# Swaps at the interface of a nanobody and a DUF4377 protein

The target is a DUF4377 domain-containing protein from Altererythrobacter.

Target sequence: MPIASALGLILASTPVYLADTPVFRSYALASDLSVTAVAIIEDSRCETPAPCFGRDRLLVAAVVRDRGHDWEYSAELGEPIFLREGVLTLVDTATPPREGSAIPLSRYRLDWVFEPYE

Starting nanobody, numbered sequentially along the chain: QVQLQESGGGLVQAGGSLRLSCAASGTISSLNKMGWYRQAPGKEREFVATIRGDVFIRYADSVKGRFTISRDNAKNTVYLQMNSLKPEDTAVYYCAVEKRYRSSYSSSWDYWGQGTQVTVSS

This is the structural model for those sequences.
């Protein structure tokens, strides 16, 4: 079997979906690559249907461990983070916006997608 | 520009089942959030279920265990399988889409369907 036939078969890496992740737990994205949410930097999301006059942001402090080294990122909802091995995005949260008092850190559940490069 | 077309509504007796479909046309990604909302007469529109990437699934507490959302990415279609229907499930059901790259604004559903009536008789 010629090598050219084997090279015509591309084994693409599949995205990693991380649903309902709590803060302070590490989740693998790839070999020697993991993410841990460590804090909520800002949660100024507006309650719906009320008019939104504020900043309306969700920013999560995340630590990416890559081959034993830690890198700190500010993960904003919907904004891609370009890592060496792929793209990490905080895509959603099941945690509703606050209704008065601050949301306890233990109540956050975060959805991530990691899309490896080819 | 996304256009949404719901189907599958109708009249059913309590305890019965219905399957709603919503076909999306236009540019849409499997990572865009799709969902179902419903509105009964005289009430505010309420969340029913959402799905993103075939994996991130949410249900309203009132429908958990009875309704199942699913998605066919090849057809850009989202489904709502509704089992064990109750009279209180009677409403117009709306399909909605949120684009992945939209801002962090809370009510970010960008496109809505026309709605399909579901009526559950006792």
């Amino acid at each position: 079997m010629p090598i050219a036939s084997a090279l015509g078969l591309i084994l693409a890496s599949t995205p990693v979906y991380l649903a309902d992740t709590p803060v302070f737990r590490s989740y693998a994205l790839a070999s020697d690559l993991s993410v841990t949410a460590v804090a909520i930097i800002e949660d100024s999301r507006c309650e719906t249907p009320a008019p939104c006059f504020g900043r309306d942001r969700l920013l999560v402090a995340a630590v990416v461990r890559d081959r034993g080294h830690d890198w700190e990122y500010s993960a904003e909802l919907g904004e891609p983070i370009f890592l060496r091995e792929g793209v990490l995005t905080l895509v959603d949260t099941a945690t509703p916006p606050r209704e008065g008092s601050a949301i306890p850190l233990s109540r956050y559940r975060l959805d991530w997608v990691f899309e490896p490069y080819e | 520009q996304v256009q949404l077309q719901e189907s599958g509504g109708g009249l059913v007796q309590a305890g019965g089942s219905l399957r709603l479909s919503c076909a999306a046309s236009g540019t849409i990604s499997s990572l865009n959030k799709m969902g179902w909302y419903r509105q009964a007469p005289g009430k505010e529109r309420e969340f029913v279920a959402t799905i993103r990437g075939d994996v991130f699934i949410r249900y309203a507490d009132s429908v958990k265990g009875r309704f199942t959302i699913s998605r066919d990415n090849a057809k850009n279609t989202v489904y709502l399988q509704m089992n064990s229907l109750k009279p209180e499930d009677t409403a117009v059901y709306y399909c909605a889409v949120e684009k992945r790259y939209r801002s962090s604004y809370s009510s970010s559903w960008d496109y809505w369907g026309q709605g399909t009536q579901v009526t559950v008789s006792s």

All structures and binding outcomes described here come from computation, and none has been measured.

## The CDR loops and the target surface

The first mutant puts asparagine in place of both Asp54 in CDR2 and Glu98 in CDR3, along with histidine in place of Tyr101 and aspartate in place of Ser108, also in CDR3. The starting nanobody has no reliable pose from which to read contacts. Together, the swaps are predicted to strengthen binding greatly, and this mutant becomes the reference, the design on which later mutants are built and judged. His101 packs against target Leu77, Gly78 and Val91 and hydrogen-bonds to the Val91 backbone. The other new residues make no lasting contact, so histidine is a plausible contributor, though its share is not isolated.

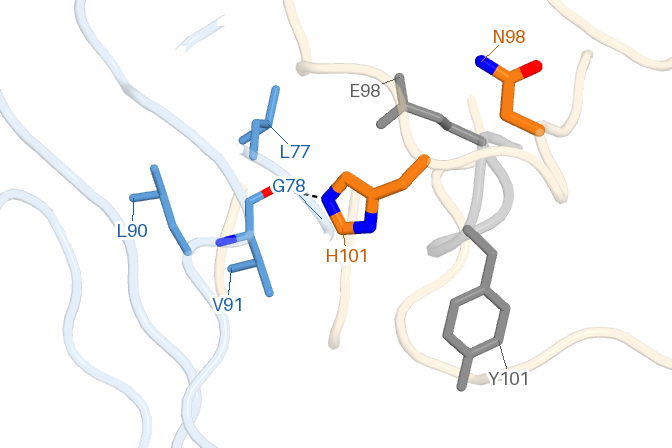
Histidine in place of Tyr101 and asparagine in place of Glu98, with old side chains gray, new ones orange and target Leu77, Gly78, Leu90 and Val91 blue. Each close-up shows one of several predicted models, with close polar atoms joined by dashes; a bond that most other predictions lack is treated as absent in the text.

The next mutant has phenylalanine in place of Leu31, leucine in place of His101, asparagine in place of Ser103 and lysine in place of Ser106. Leu31, in CDR1, rests on target Val113, while the serines only graze the target, Ser103 near Arg45, Leu77 and Asp92, and Ser106 near Thr48 and Asp56. The set is predicted to be very harmful and is discarded. No dependable pose remains. Leucine cannot supply histidine's side-chain hydrogen bond, but any of the swaps could be responsible.

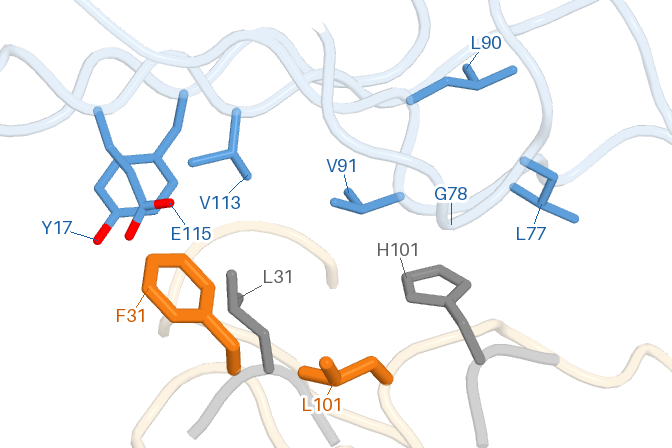
Leucine in place of His101 and phenylalanine in place of Leu31, with target Leu77, Gly78, Val91 and Val113.

Isoleucine in place of His101 comes with leucine in place of Lys99 and glycine in place of both Ser29 and Ser107. Besides histidine, only Ser107 has a steady contact, against target Thr48. The mutant is predicted to weaken binding, and the reference stands. Ile101 keeps target Gly78 and Val91 but loses Leu77 and the hydrogen bond, and Gly107 lets go of Thr48. These losses may outweigh what the binder gains as Arg52 packs on target Asp92 and Arg58 forms a salt bridge with target Asp111.

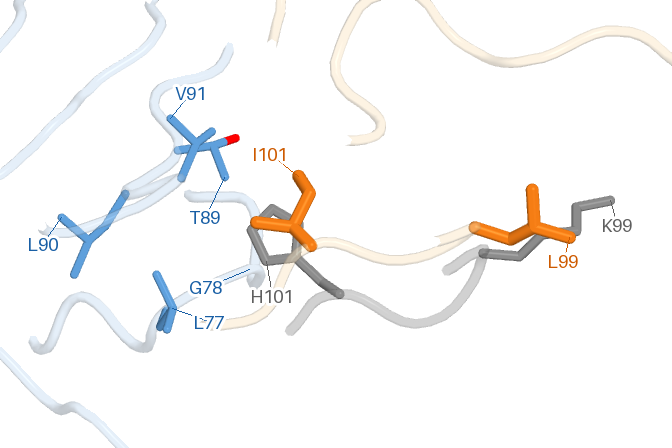
Isoleucine in place of His101 and leucine in place of Lys99, with target Leu77, Gly78 and Val91.

A single CDR2 swap puts leucine in place of Phe56, whose ring lies across target Tyr17, Ala19, Val91, Asp111 and Val113. It is predicted to destabilize the complex severely and is not kept. Leucine reaches only Tyr17 and Ala19. Elsewhere, His101 loses target Leu77 and its hydrogen bond, and binder Ser104 loses its backbone bond to target Asp92. Leu31 now meets target Tyr17 and Glu115, and Lys33 pairs with target Asp92. The broad, flat ring probably positions the whole binder, which seems to shift when the side chain shrinks.

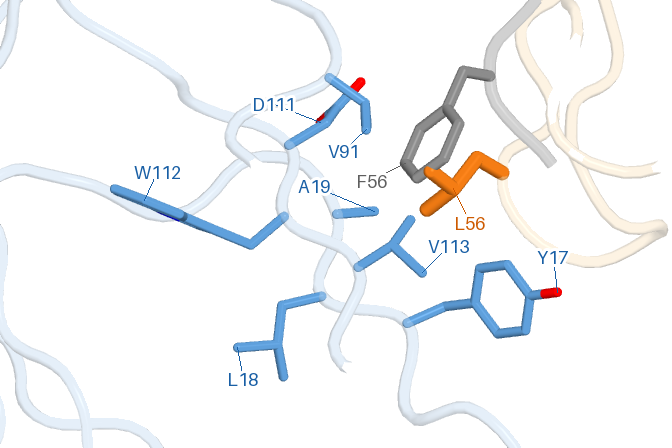
Leucine in place of Phe56, with target Tyr17, Ala19, Val91, Asp111 and Val113.

## CDR3 near target Val91 and Thr48

Two starting residues return in the next mutant: tyrosine in place of His101, the hydrogen-bond partner of target Val91, and serine in place of Asp108, which has no steady contact. Binding is predicted to weaken sharply, so the reference is unchanged. The pose becomes uncertain, suggesting that the remaining asparagines, Asn54 and Asn98, cannot account for the first gain by themselves.

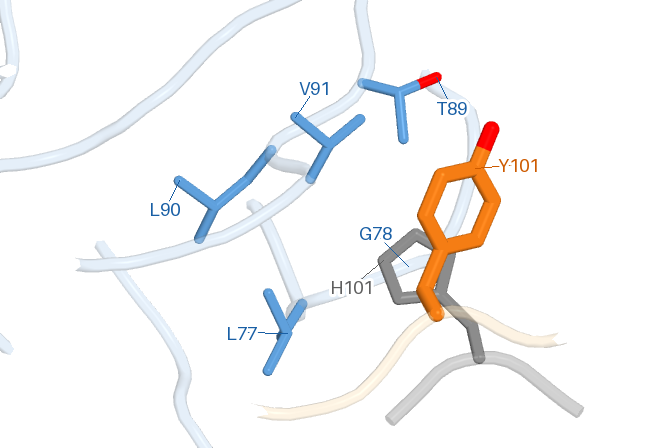
Tyrosine in place of His101, with target Leu77, Gly78 and Val91.

Another mutant carries lysine in place of Arg100, which makes no lasting contact, and glutamine in place of Ser107, which touches target Thr48. The pair is predicted to be helpful and gives a new reference. Lys100 likewise has no steady partner, and Gln107 still packs on Thr48. The longer glutamine may fit there more closely, but the contacts reveal neither the reason nor which swap matters.

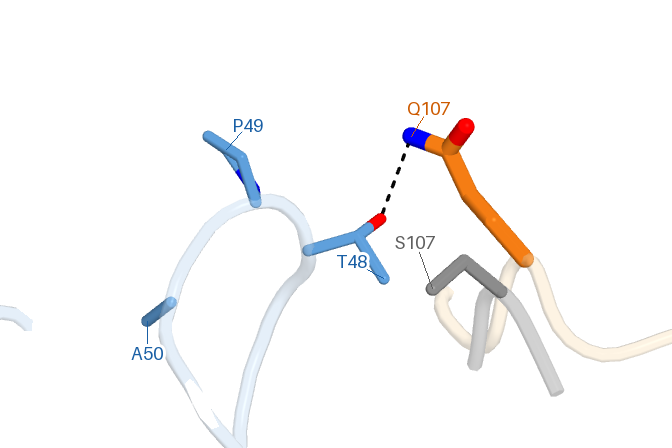
Glutamine in place of Ser107, with target Thr48, Pro49 and Ala50.

Serine in place of His101 alters only the residue lying against target Leu77, Gly78 and Val91. This swap is predicted to be very harmful and is dropped. No convincing pose survives, which shows that the model depends on this position. Serine can form hydrogen bonds, but it is probably too short to reach the Val91 backbone or cover the surface beside it.

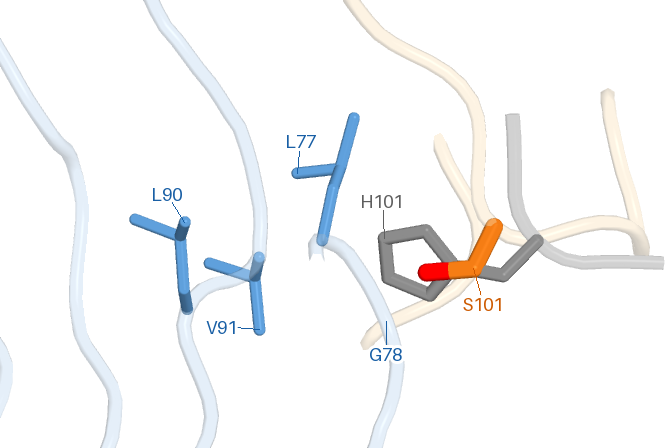
Serine in place of His101, with target Leu77, Gly78 and Val91.

Glutamate in place of Gln107 changes the side chain on target Thr48 from an amide to a carboxylate. It is predicted to weaken binding greatly, and glutamine stays. The mutant has no reliable pose. Since the two residues are nearly the same shape, charge is the likely cause, perhaps through repulsion by the acidic target or the cost of stripping water from the carboxylate.

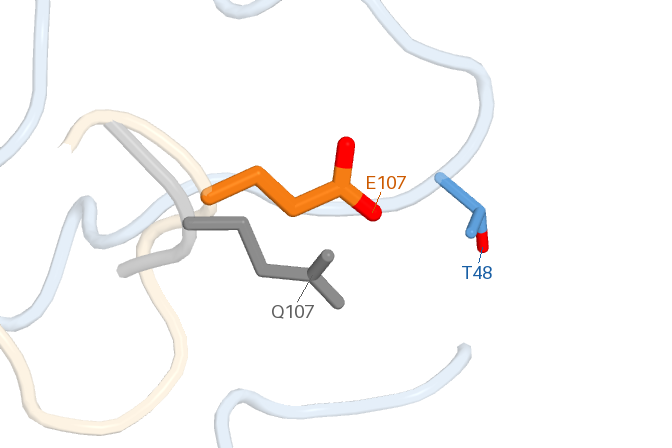
Glutamate in place of Gln107, with target Thr48.

Glutamate in place of Gln107 is next combined with serine in place of Asn98, tyrosine in place of His101 and asparagine in place of Asp108. Of the old residues, only His101 and Gln107 hold the target, around Val91 and Thr48 respectively. The combination is predicted to destabilize the complex severely and is set aside. Again the pose is unresolved. Glutamate alone has this effect, so little can be learned about its companions.

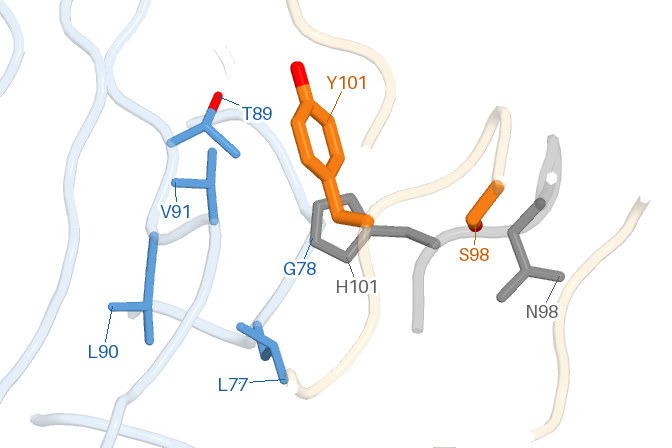
Tyrosine in place of His101 and serine in place of Asn98, with target Leu77, Gly78 and Val91.

## CDR1 and CDR2 along the target strands

One mutant introduces valine in place of Leu31, methionine in place of Gly53 and leucine in place of both Val55 and Phe56. Leu31 touches target Val113, Gly53 skims target Tyr17, Val55 packs on that tyrosine, and Phe56 spans both target residues and their neighbors. These swaps are predicted to be very harmful, and none is retained. No pose can be assigned with confidence. Losing the Phe56 ring may be explanation enough, and the other swaps evidently fail to compensate.

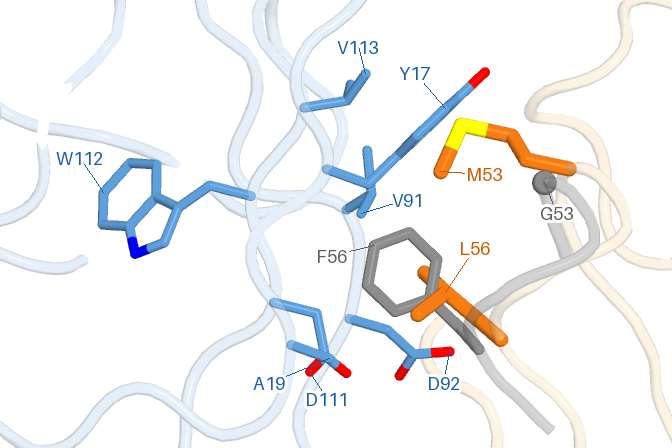
Leucine in place of Phe56 and methionine in place of Gly53, with target Tyr17, Ala19, Val91 and Val113.

Asparagine in place of Gly53, at the edge of target Tyr17, is paired with isoleucine in place of His101, beside target Val91. The pair is predicted to weaken binding greatly and is rejected. Asn53 packs on Tyr17, while Ile101 again keeps target Gly78 and Val91 without Leu77 or the hydrogen bond. That missing bond may matter, and replacing a flexible glycine could also strain CDR2.

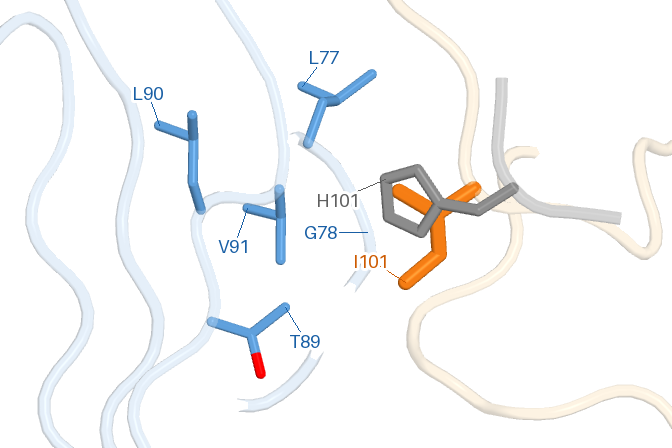
Isoleucine in place of His101, with target Leu77, Gly78 and Val91.

The following mutant has glycine in place of Ser30, which lacks a steady contact, and glutamine in place of Arg52, which packs on target Val91 and forms a salt bridge with target Asp92. It is predicted to destabilize the complex markedly and goes no further. Gln52 keeps the packing but has no charge for the bridge. As with leucine at position 56, binder Lys33 pairs with Asp92, Leu31 meets target Tyr17 and Glu115, and His101 loses target Leu77 and its hydrogen bond. Binder Tyr105 also stops packing on target Ala94. Arginine probably helps align the interface, although the glycine may contribute to the loss.

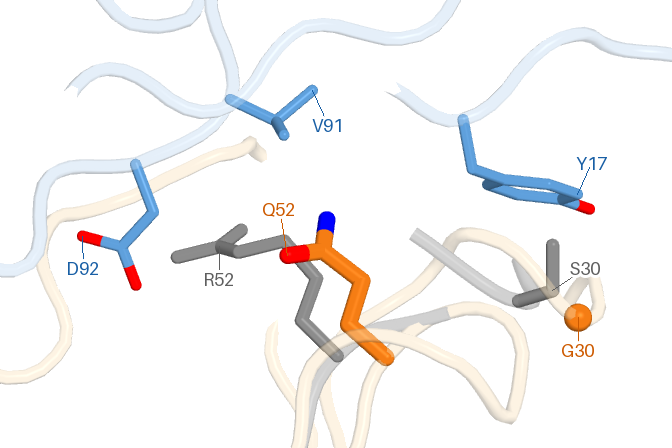
Glutamine in place of Arg52 and glycine in place of Ser30, with target Tyr17, Val91 and Asp92.

## Target Asp92 and its surroundings

Leucine in place of Ser104 changes a CDR3 residue that hydrogen-bonds to target Asp92 through both backbone and side chain. The swap is predicted to be very harmful, so serine is kept. Leu104 loses these bonds and merely brushes target Leu77. His101 loses Leu77 and its own hydrogen bond, and Tyr105 its packing on target Ala94, although Phe56 gains target Leu18. A bulky nonpolar group probably displaces the loop where a small hydroxyl fits against the carboxylate.

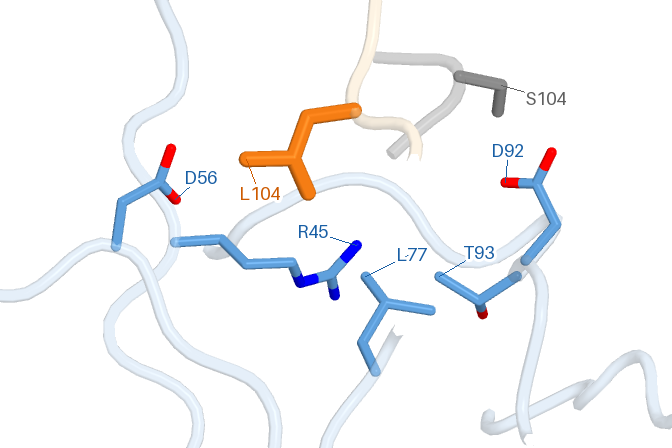
Leucine in place of Ser104, with target Arg45, Leu77 and Asp92.

Leucine in place of Ser104 then appears with phenylalanine in place of Leu31, tryptophan in place of Arg52 and arginine in place of Tyr105. Leu31 contacts target Val113, and Arg52 and Ser104 both hold target Asp92. Tyr105 lies along the target loop of Ala94, Thr95, Pro96 and Pro97, hydrogen-bonding to the Ala94 backbone. Binding is predicted to weaken sharply, and the reference remains. No trustworthy pose emerges. Removing both partners of Asp92 is a likely cause, leaving the separate value of Tyr105 unknown.

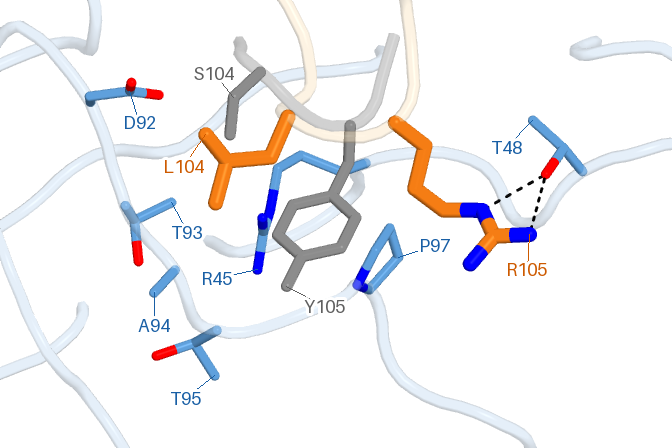
Arginine in place of Tyr105 and leucine in place of Ser104, with target Asp92, Ala94, Thr95 and Pro97.

Leucine in place of Lys33 alters a CDR1 residue with no steady target contact in the reference. It is predicted to strengthen binding, and this mutant becomes the reference. Leu33 only grazes target Asp92, while Phe56 gains target Leu18 and His101 gives up target Leu77. These small changes do not clearly explain the gain. Lysine pairs with Asp92 in two poorer mutants, so removing it may eliminate a competing arrangement.

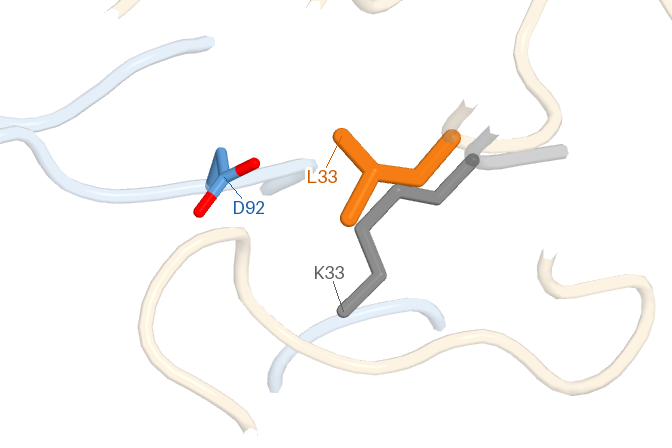
Leucine in place of Lys33, with target Asp92.

Valine in place of Phe56 and threonine in place of His101 change both rings that touch target Val91. The mutant is predicted to destabilize the complex severely and is not carried forward. Val56 has no lasting contact, and Thr101 packs on target Gly78 and Val91 without the hydrogen bond. Leu31 gains target Glu115 and Ser103 gains target Leu77, apparently to little effect. Both new side chains seem too short for their sites.

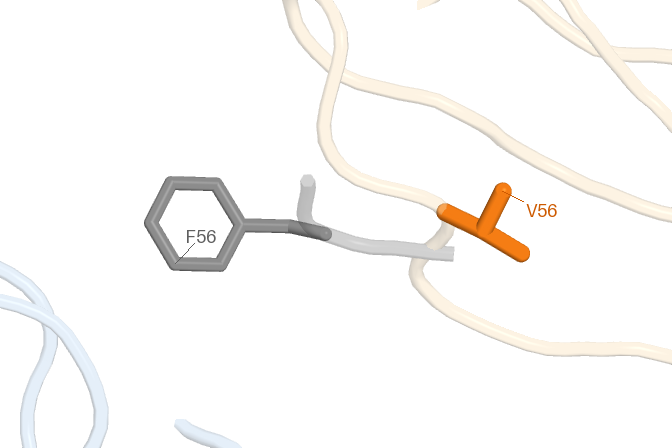
Valine in place of Phe56, with the old binder superimposed on the new pose.

Tyrosine in place of His101, at target Gly78 and Val91, is paired with glycine in place of Ser104, at target Asp92. The swaps are predicted to weaken binding and are not adopted. Tyr101 keeps the packing but not the hydrogen bond, and Gly104 bonds to Asp92 only through its backbone. Leu31 also loses target Val113, and Phe56 loses target Leu18. Tyrosine can therefore be accommodated, but the missing side-chain hydrogen bonds probably carry a cost.

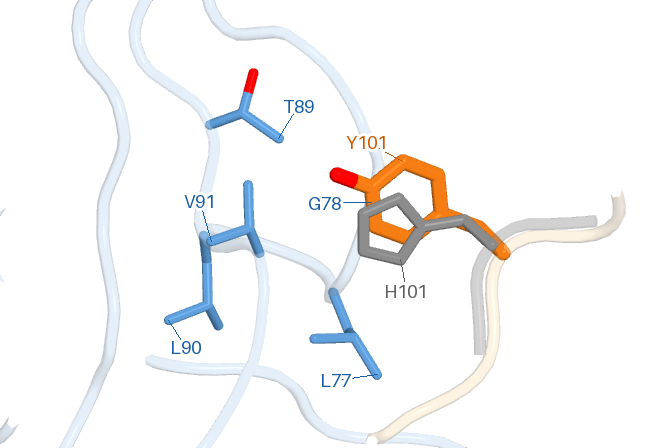
Tyrosine in place of His101, with target Leu77, Gly78 and Val91.

## The assembled interface

The best design overall is the reference carrying Leu33, together with Asn54, Asn98, Lys100, His101, Gln107 and Asp108. It has a confidently modelled interface and is predicted to bind far more strongly than the starting nanobody.

Final sequence: QVQLQESGGGLVQAGGSLRLSCAASGTISSLNLMGWYRQAPGKEREFVATIRGNVFIRYADSVKGRFTISRDNAKNTVYLQMNSLKPEDTAVYYCAVNKKHRSSYSQDWDYWGQGTQVTVSS

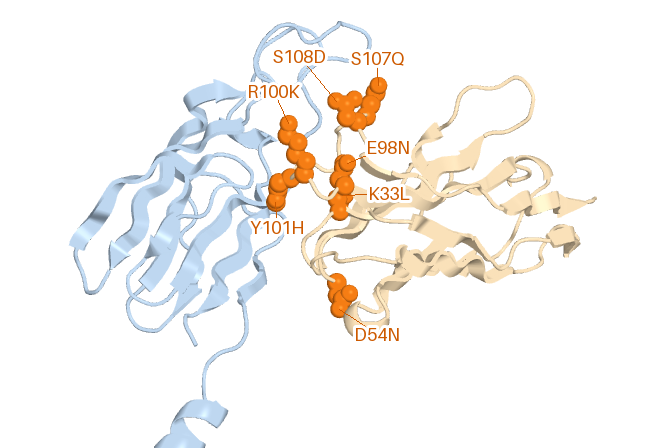
The final complex, with the target pale blue, the binder pale orange and side chains that differ from the start shown as orange spheres.

The predictions favor a binder centered on target Val91 and Asp92. At binder position 56 they favor a broad aromatic ring covering target Tyr17, Leu18, Ala19, Val91, Asp111 and Val113, flanked by the hydrophobic Val55 and Leu31. At position 101 they favor histidine, which both packs on the target and hydrogen-bonds to the Val91 backbone. Target Asp92 appears best served by a small hydroxyl at position 104 and an arginine at position 52, which also bonds to the Val91 backbone in the final model. Toward the edges, Tyr105 covers the target's proline-containing loop and a neutral Gln107 rests on target Thr48, while leucine is preferred to lysine at position 33.

Single swaps argue against a smaller aliphatic residue at position 56, serine at 101, hydrophobic bulk at 104 and negative charge at 107. With less certainty, the combined swaps also discourage giving up the charge at position 52 or the hydrogen bond at position 101, even when the replacement still packs against the target.